Mutating a nanobody against a Paraburkholderia monooxygenase

The target is the antibiotic biosynthesis monooxygenase from Paraburkholderia azotifigens.

Target sequence: MYSSAFIFKAGLYDEEFHRLDQSIADIARAIPGYLRKESWENADSGLIQNIYYWESEEALLQLISHPAHLEAKSKQTRWLDGYRVVIAKVVRQYGDDRLVA

Starting nanobody, numbered sequentially rather than by an antibody scheme: QVQLQESGGGLVQAGGSLRLSCAASGTTFKVDAMGWYRQAPGKERELVAGILSGGTTYYADSVKSRFTISRDNAKNTVYLQMNSLKPEDTAVYYCAARLTRYPGKQYWGQGTQVTVSS

Predicted complex (target, then binder):
Amino acid sequence: MYSSAFIFKAGLYDEEFHRLDQSIADIARAIPGYLRKESWENADSGLIQNIYYWESEEALLQLISHPAHLEAKSKQTRWLDGYRVVIAKVVRQYGDDRLVA
Amino acid sequence: QVQLQESGGGLVQAGGSLRLSCAASGTTFKVDAMGWYRQAPGKERELVAGILSGGTTYYADSVKSRFTISRDNAKNTVYLQMNSLKPEDTAVYYCAARLTRYPGKQYWGQGTQVTVSS
């Protein structure tokens, strides 16, 4: 299992951003090997983190090489005040299933 | 509650100038981004210009070199200097802001009409 974390600070969004963001979300869910997405924000720093989980690196690579994702990356300075990406291999995951959202 | 108050709209002849102002109030949190959007009848709302607290700016291609965005961080106020106005600039102009706190929220003003007559 792989995770990809997109960490960023939002600038100002427009309607093109919203359409492209929705398109990327739809594409991700349709890729064989997509597992889930989690979204977090740090209210004090203004940082937002979107974490995607994938069965394989090959599934993850289908998203990041997709034309819609490449378009978003090429335009990111228009909408974002900085970002970084962290790609990790998940060694272990466990819990007590009480986290519903 | 966060409030954004626009001023400076109105009617102007083509080639003329206007300066829009917008003050953010009702918060103690830092205002990270401020900007201006516009919406003409039958069109999508578009981002015209944005400015971050550090001074980095964005302009739509249609307004580059004619419009200048600036901000006064002490007053939480953003300005849009609009020069060489064209009839195509006619729209309702909206102020928008994003705070450091609650980064998922973008706040909106009520809008101010700008009308450019030929």

Every structure here is a computed model of the two proteins together, and every binding outcome is a prediction drawn from those models, not a measurement.

1. The first mutant combines R98→Q and R101→E in the nanobody's CDR3, and predicted affinity falls sharply. In the starting design, R98 lies against target A10 and hydrogen bonds to the backbone of target G11, while R101 rests on target A43 and forms a salt bridge with target D44. The mutant cannot be placed reliably on the target. Glutamate at 101 would put a negative charge beside D44, and the shorter glutamine at 98 may not reach G11, but the two effects cannot be separated here. The starting design remains the baseline.

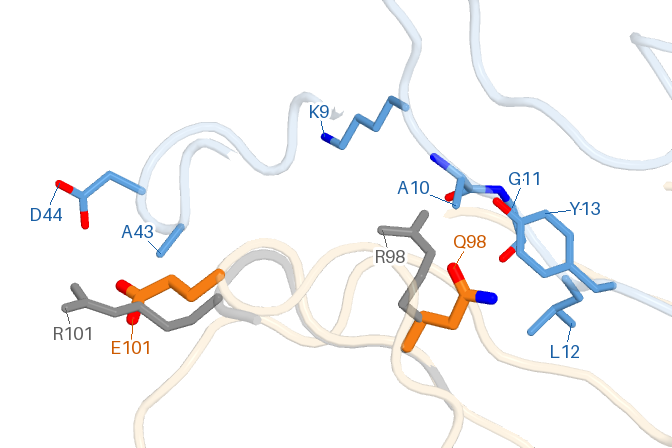
R98→Q and R101→E laid onto the earlier design's pose near target K9 to Y13, A43 and D44, with old side chains gray, new ones orange and target residues blue. These views use one predicted model apiece and draw its polar contacts as dashes; the text follows the consensus of the predictions, so the two can differ.

2. L52→F, in CDR2, is predicted to be beneficial. The leucine packs only against target D81, whereas the phenylalanine also reaches target G11 and L12. Next door, binder S53 gains hydrogen bonds to D81 through both its backbone and its side chain. The larger ring probably spans the space between two target loops and helps seat CDR2 against them. F52 is carried forward in the new baseline.

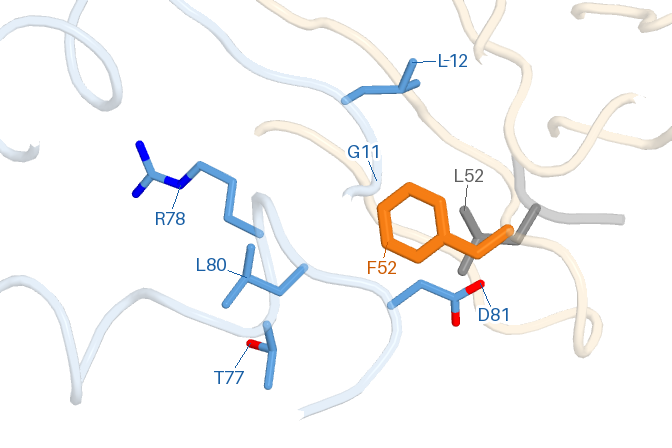
L52→F with target G11, L12, T77, R78, L80 and D81.

3. With F52→D at the same position, computed binding goes down steeply. The ring that covers target G11, L12 and D81 is gone, and the model finds no dependable binding mode. Aspartate offers little nonpolar surface to L12 and would bring its negative charge close to D81, so lost packing and repulsion may both contribute. The baseline keeps F52.

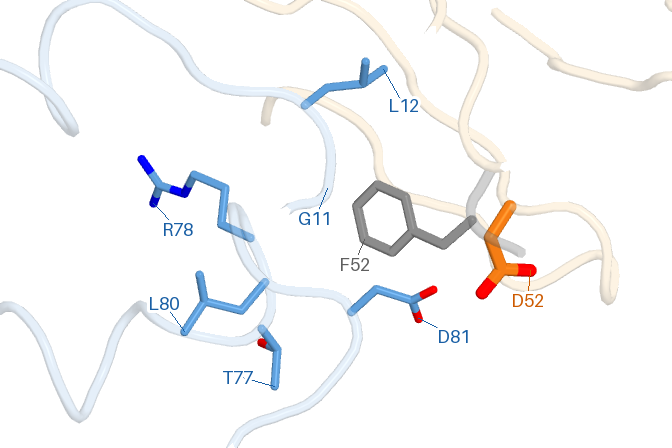
F52→D beside target G11, L12, R78, L80 and D81.

4. Q106→M, in CDR3, is computed to be unfavorable. Both side chains lie against target L12, but only the glutamine hydrogen bonds to the backbone of target Y13. Methionine is similar in length and lacks the amide, which suggests that the polar contact matters here. Exposed backbone in a target loop can need a partner even when it lies right next to a hydrophobic side chain. Q106 stays.

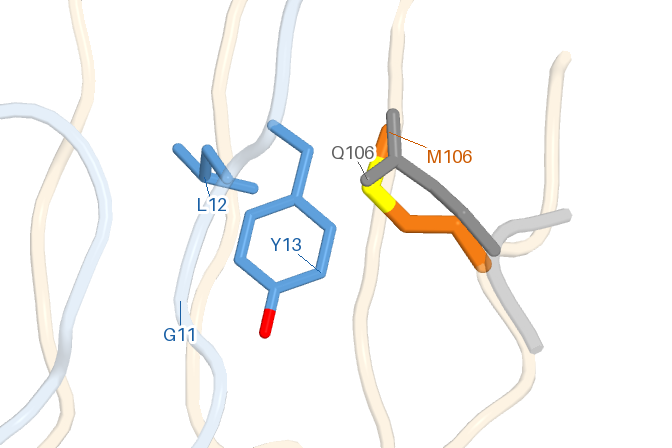
Q106→M next to target G11, L12 and Y13.

5. Pairing G50→R in CDR2 with A96→F in CDR3 gives a mutant that is far inferior by the score. In the baseline, both small residues only graze target L12, and with the large replacements the complex is too uncertain to read contacts from. A light contact does not necessarily mean there is space to fill, since these residues may be what leaves room for L12. Either mutation or both could be responsible, and neither is kept.

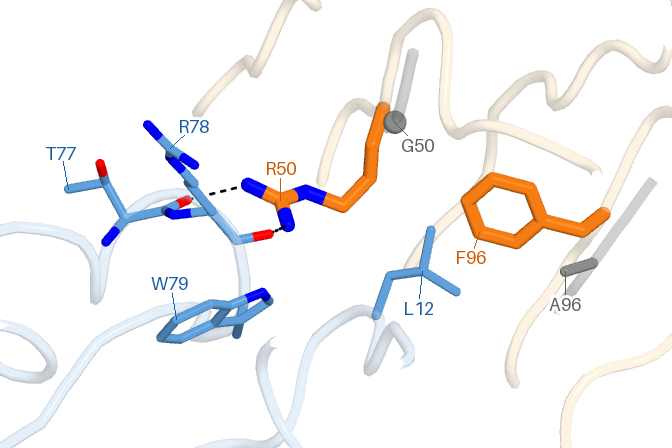
G50→R and A96→F with target L12, T77, R78 and W79.

6. M34→F, in CDR1, is predicted to be deleterious. Either residue makes only marginal contact with target L12, and the differences appear elsewhere. Binder T100 loses its packing on target S45, binder Q106 loses its packing on L12, and binder D32 comes close to the like charge of target D81. New contacts from binder R101 to target D44, and between the backbones of binder Y102 and target A43, do not compensate. Position 34 usually points into a nanobody's core, so the ring may be shifting the binding loops from underneath. M34 is retained.

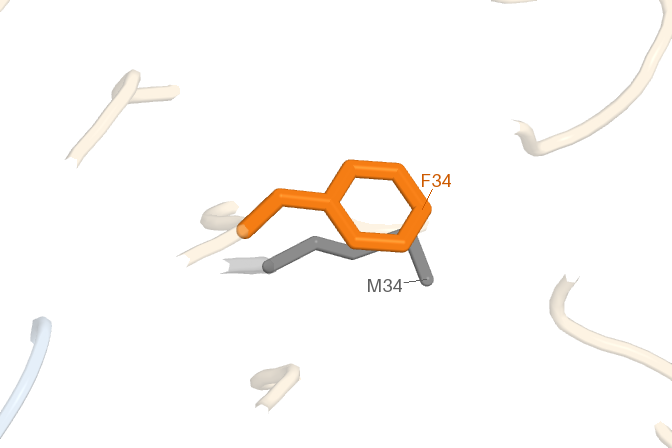
M34→F, with no target residue near enough to be drawn.

7. T100→A, in CDR3, is predicted to be neutral. The threonine's packing against target S45 gives way to a hydrogen bond between the backbones of A100 and target G46. Binder R101 gains packing on target D44, and binder Y102 gains packing and a backbone hydrogen bond with target A43, while binder R98 loses a contact with target Y13. The loop seems able to trade one set of contacts for another of similar worth. The baseline is unchanged.

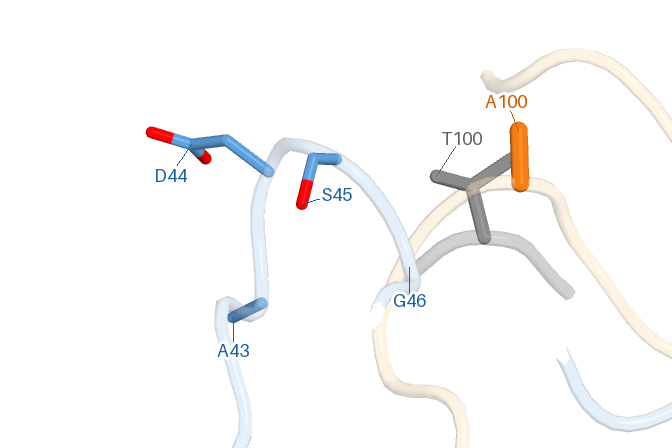
T100→A alongside target A43, D44, S45 and G46.

8. When G54→W is made in CDR2, predicted affinity falls. For all its size, the tryptophan only brushes target D81, just as the glycine does. Backbone hydrogen bonds appear from binder T100 to target G46 and from binder Y102 to target A43, so the contacts do not explain the loss. One possibility is that this turn prefers the backbone angles available to glycine. G54 stays.

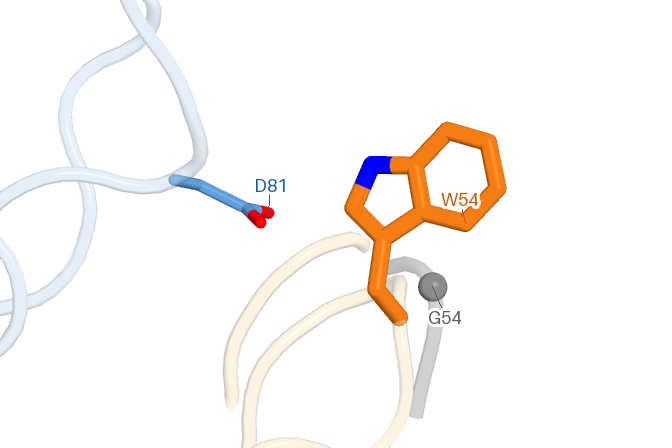
G54→W near target D81.

9. P103→Y, in CDR3, is inferior by the score. The proline sits against target E41, G46 and I48. The tyrosine keeps E41 but exchanges the others for target A43, which binder R101 then stops packing against. Proline's compact ring probably fits the surface around the nonpolar I48 better, and its restricted backbone may also help shape CDR3. The mutation is dropped.

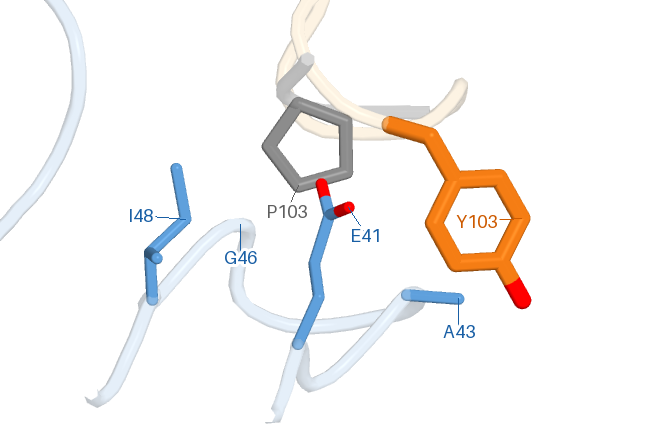
P103→Y with target E41, A43, G46 and I48.

10. R98→F, in CDR3, is computed to be strongly unfavorable. The baseline arginine runs along target A10 and Y13 and hydrogen bonds to the backbone of target G11, while the mutant has no trustworthy docked arrangement. A rigid phenyl ring can neither donate that hydrogen bond nor bend along the loop as arginine can, and either limitation could account for the result. Changing position 98 alone is therefore enough for a large predicted loss. R98 is kept.

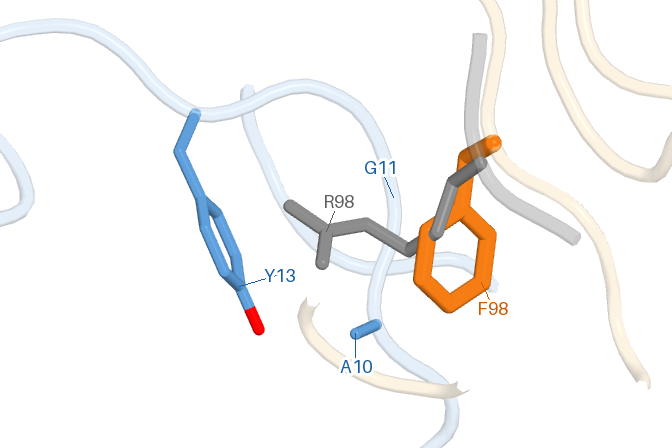
R98→F beside target A10, G11 and Y13.

11. Back in CDR2, F52→T makes computed binding go down by a wide margin. The threonine packs against target D81 and hydrogen bonds to it, but it does not reach target G11 or L12. Binder S53 loses its hydrogen bonds to D81, and binder D32 ends up near that same negative charge, although binder Y37 gains packing on L12. Together with the leucine and aspartate results, this suggests that position 52 needs enough size and nonpolar surface to bridge both target loops. The baseline keeps F52.

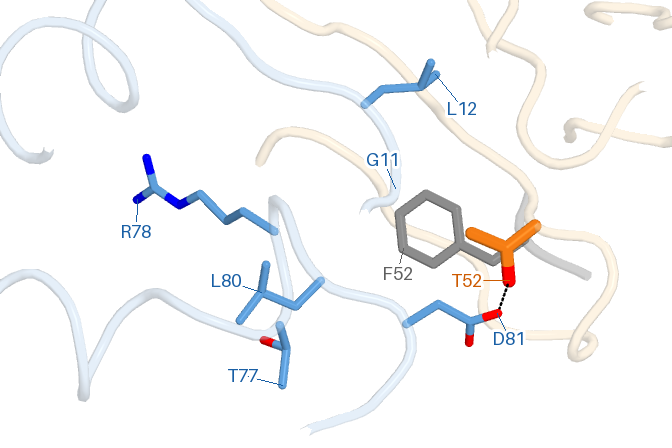
F52→T among target G11, L12, R78, L80 and D81.

12. With G104→A in CDR3, predicted affinity rises. The glycine lies at the edge of contact with target E41, and the alanine also comes just within reach of target I48. Binder R98 loses its packing on target Y13, so that contact appears dispensable. These small shifts do not clearly explain the gain, though the methyl group may cover a little of I48 or make the loop less flexible. A104 joins F52 in the baseline.

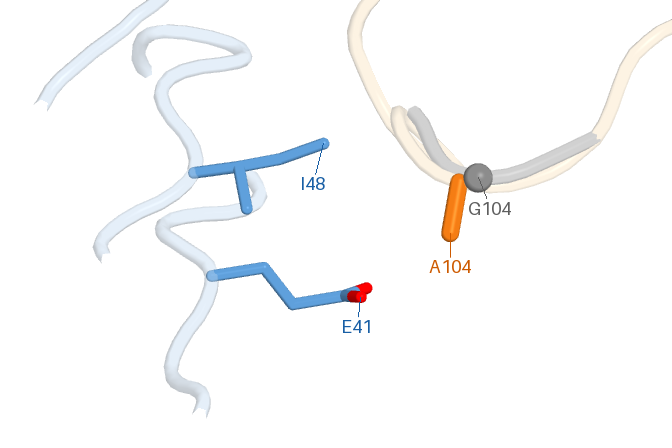
G104→A near target E41 and I48.

13. The mutant with F52→Y in CDR2 and T100→R in CDR3 is superior by the score. The tyrosine keeps the ring contacts with target G11, L12 and D81, adds target L80, and hydrogen bonds to the backbones of target L12 and R78. The arginine lies against target D44 and S45, although it also approaches the positive charge of target K9. Elsewhere, binder Y37 gains packing on L12 and binder Y58 loses its hydrogen bond to R78. A hydroxyl that links both target loops is a plausible source of the gain, but so is an arginine beside the acidic D44, and neither mutation is tested alone. Both enter the baseline.

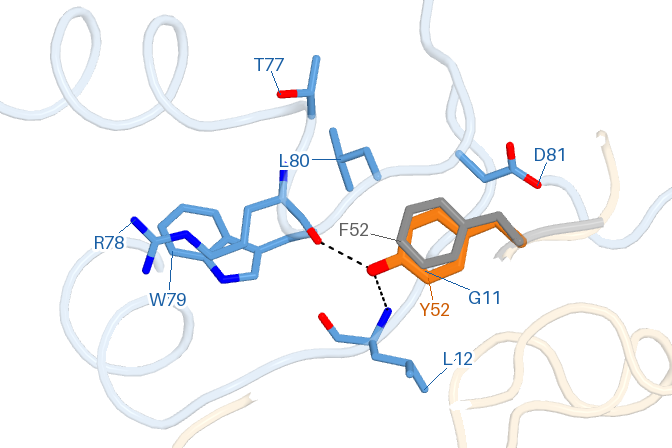
F52→Y with target G11, L12 and T77 to D81.

14. G35→L, in CDR1, is predicted to be highly deleterious. The glycine makes only glancing contact with target L12, and the leucine mutant yields no convincing complex. L12 is already surrounded by binder A33, Y37, L47, Y52 and Q106, so a bulky side chain at 35 probably takes up the space it needs. The baseline keeps G35.

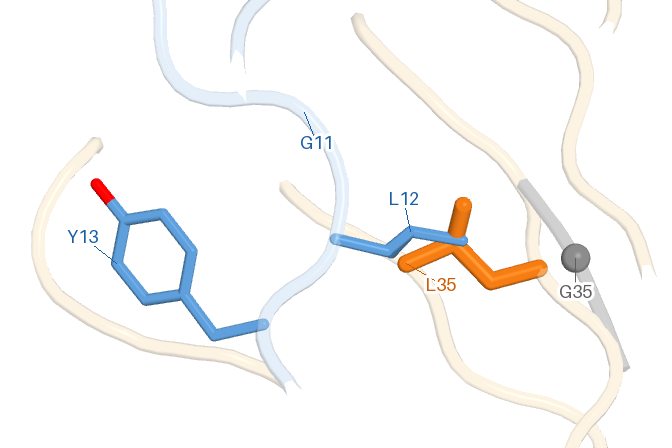
G35→L laid onto the earlier design's pose, with target G11, L12 and Y13.

15. Y58→W, in CDR2, leaves computed binding about level. Either ring rests against target R78. The tyrosine's hydrogen bond to R78 is already absent from this baseline, so removing the hydroxyl likely costs little, and the larger ring finds no additional partner. Y58 stays.

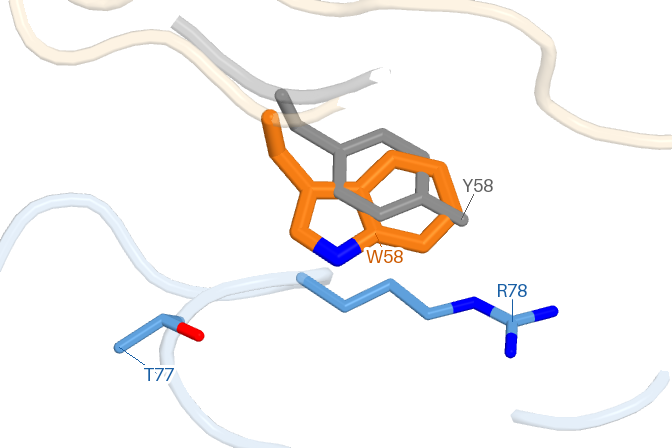
Y58→W next to target T77 and R78.

16. With R98→T in CDR3, predicted affinity falls. The arginine's packing on target A10 and its hydrogen bond to the backbone of target G11 both disappear, leaving a threonine that only skims G11 and target L12. The loss is milder than with phenylalanine, albeit from a different baseline. A small residue may simply forfeit the contacts, whereas a bulky ring may also get in the way. R98 is retained.

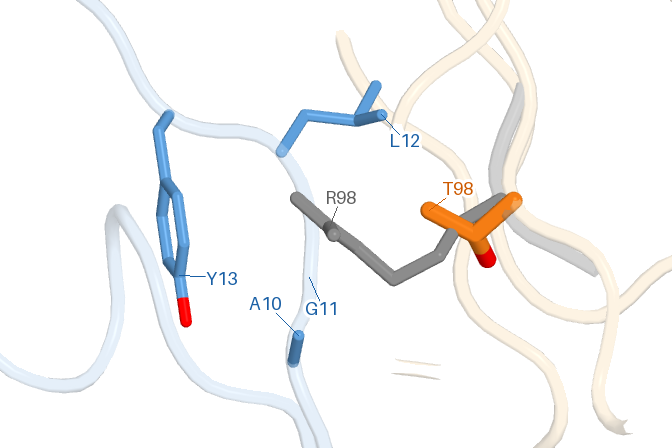
R98→T beside target A10, G11, L12 and Y13.

17. Y58→Q, in CDR2, is predicted to be neutral. The glutamine still lies against target R78, and it also packs on target T77 and hydrogen bonds to that residue's backbone. Those additions may offset the loss of the ring. Since tyrosine, tryptophan and glutamine fare alike, this position does not seem to require an aromatic residue. The baseline keeps Y58.

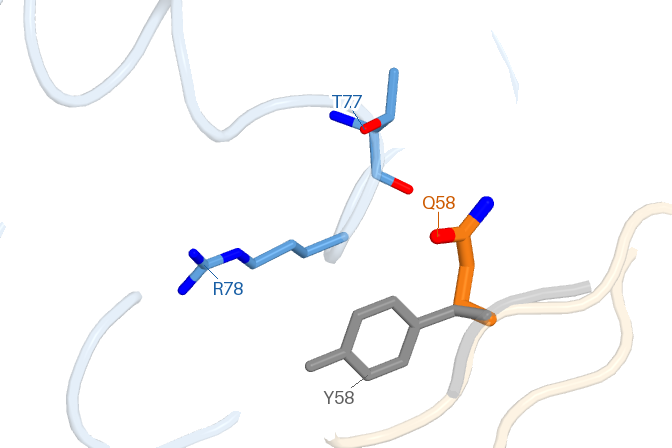
Y58→Q with target T77 and R78.

The best design overall is mutant 13, which carries L52→Y, T100→R and G104→A relative to the start. Its predicted binding is far better than that of the starting nanobody, and its interface is modeled with confidence.

Final sequence: QVQLQESGGGLVQAGGSLRLSCAASGTTFKVDAMGWYRQAPGKERELVAGIYSGGTTYYADSVKSRFTISRDNAKNTVYLQMNSLKPEDTAVYYCAARLRRYPAKQYWGQGTQVTVSS

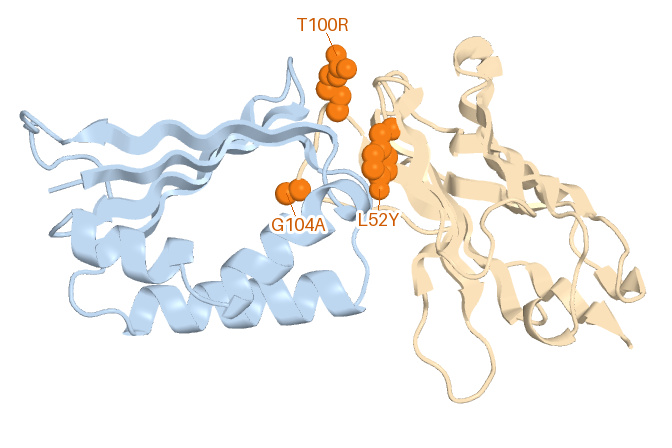
The whole final complex, with the target pale blue, the binder pale orange and the side chains that differ from the start as orange spheres.

The predictions favor a binder that encloses target L12 and hydrogen bonds to the exposed backbone around it. Binder A33, Y37, L47, Y52 and Q106 supply the packing, while R98 bonds to target G11, and Y37 and Q106 bond to target Y13. Arginine at 98 and glutamine at 106 outperform the replacements tried. Position 52 does best with an aromatic ring that reaches from L12 to target D81, with binder S53 bonding to D81 alongside it. The salt bridge from binder E44 to target R19 is present at both start and finish, but its contribution is untested.

Near target E41 and I48, the models prefer compact binder residues, with proline at 103 and alanine at 104. Binder positions 58 and 100 are more tolerant, and arginine at 100 is supported only in combination with Y52.

The predictions argue against short polar or acidic residues at binder position 52, against removing the side chains that bond to the target's backbone, and against adding bulk at 34, 35 or 54. The pairs G50→R with A96→F and R98→Q with R101→E are also strongly disfavored, though each is judged only as a pair. In particular, the small binder residues around target L12 appear best left small.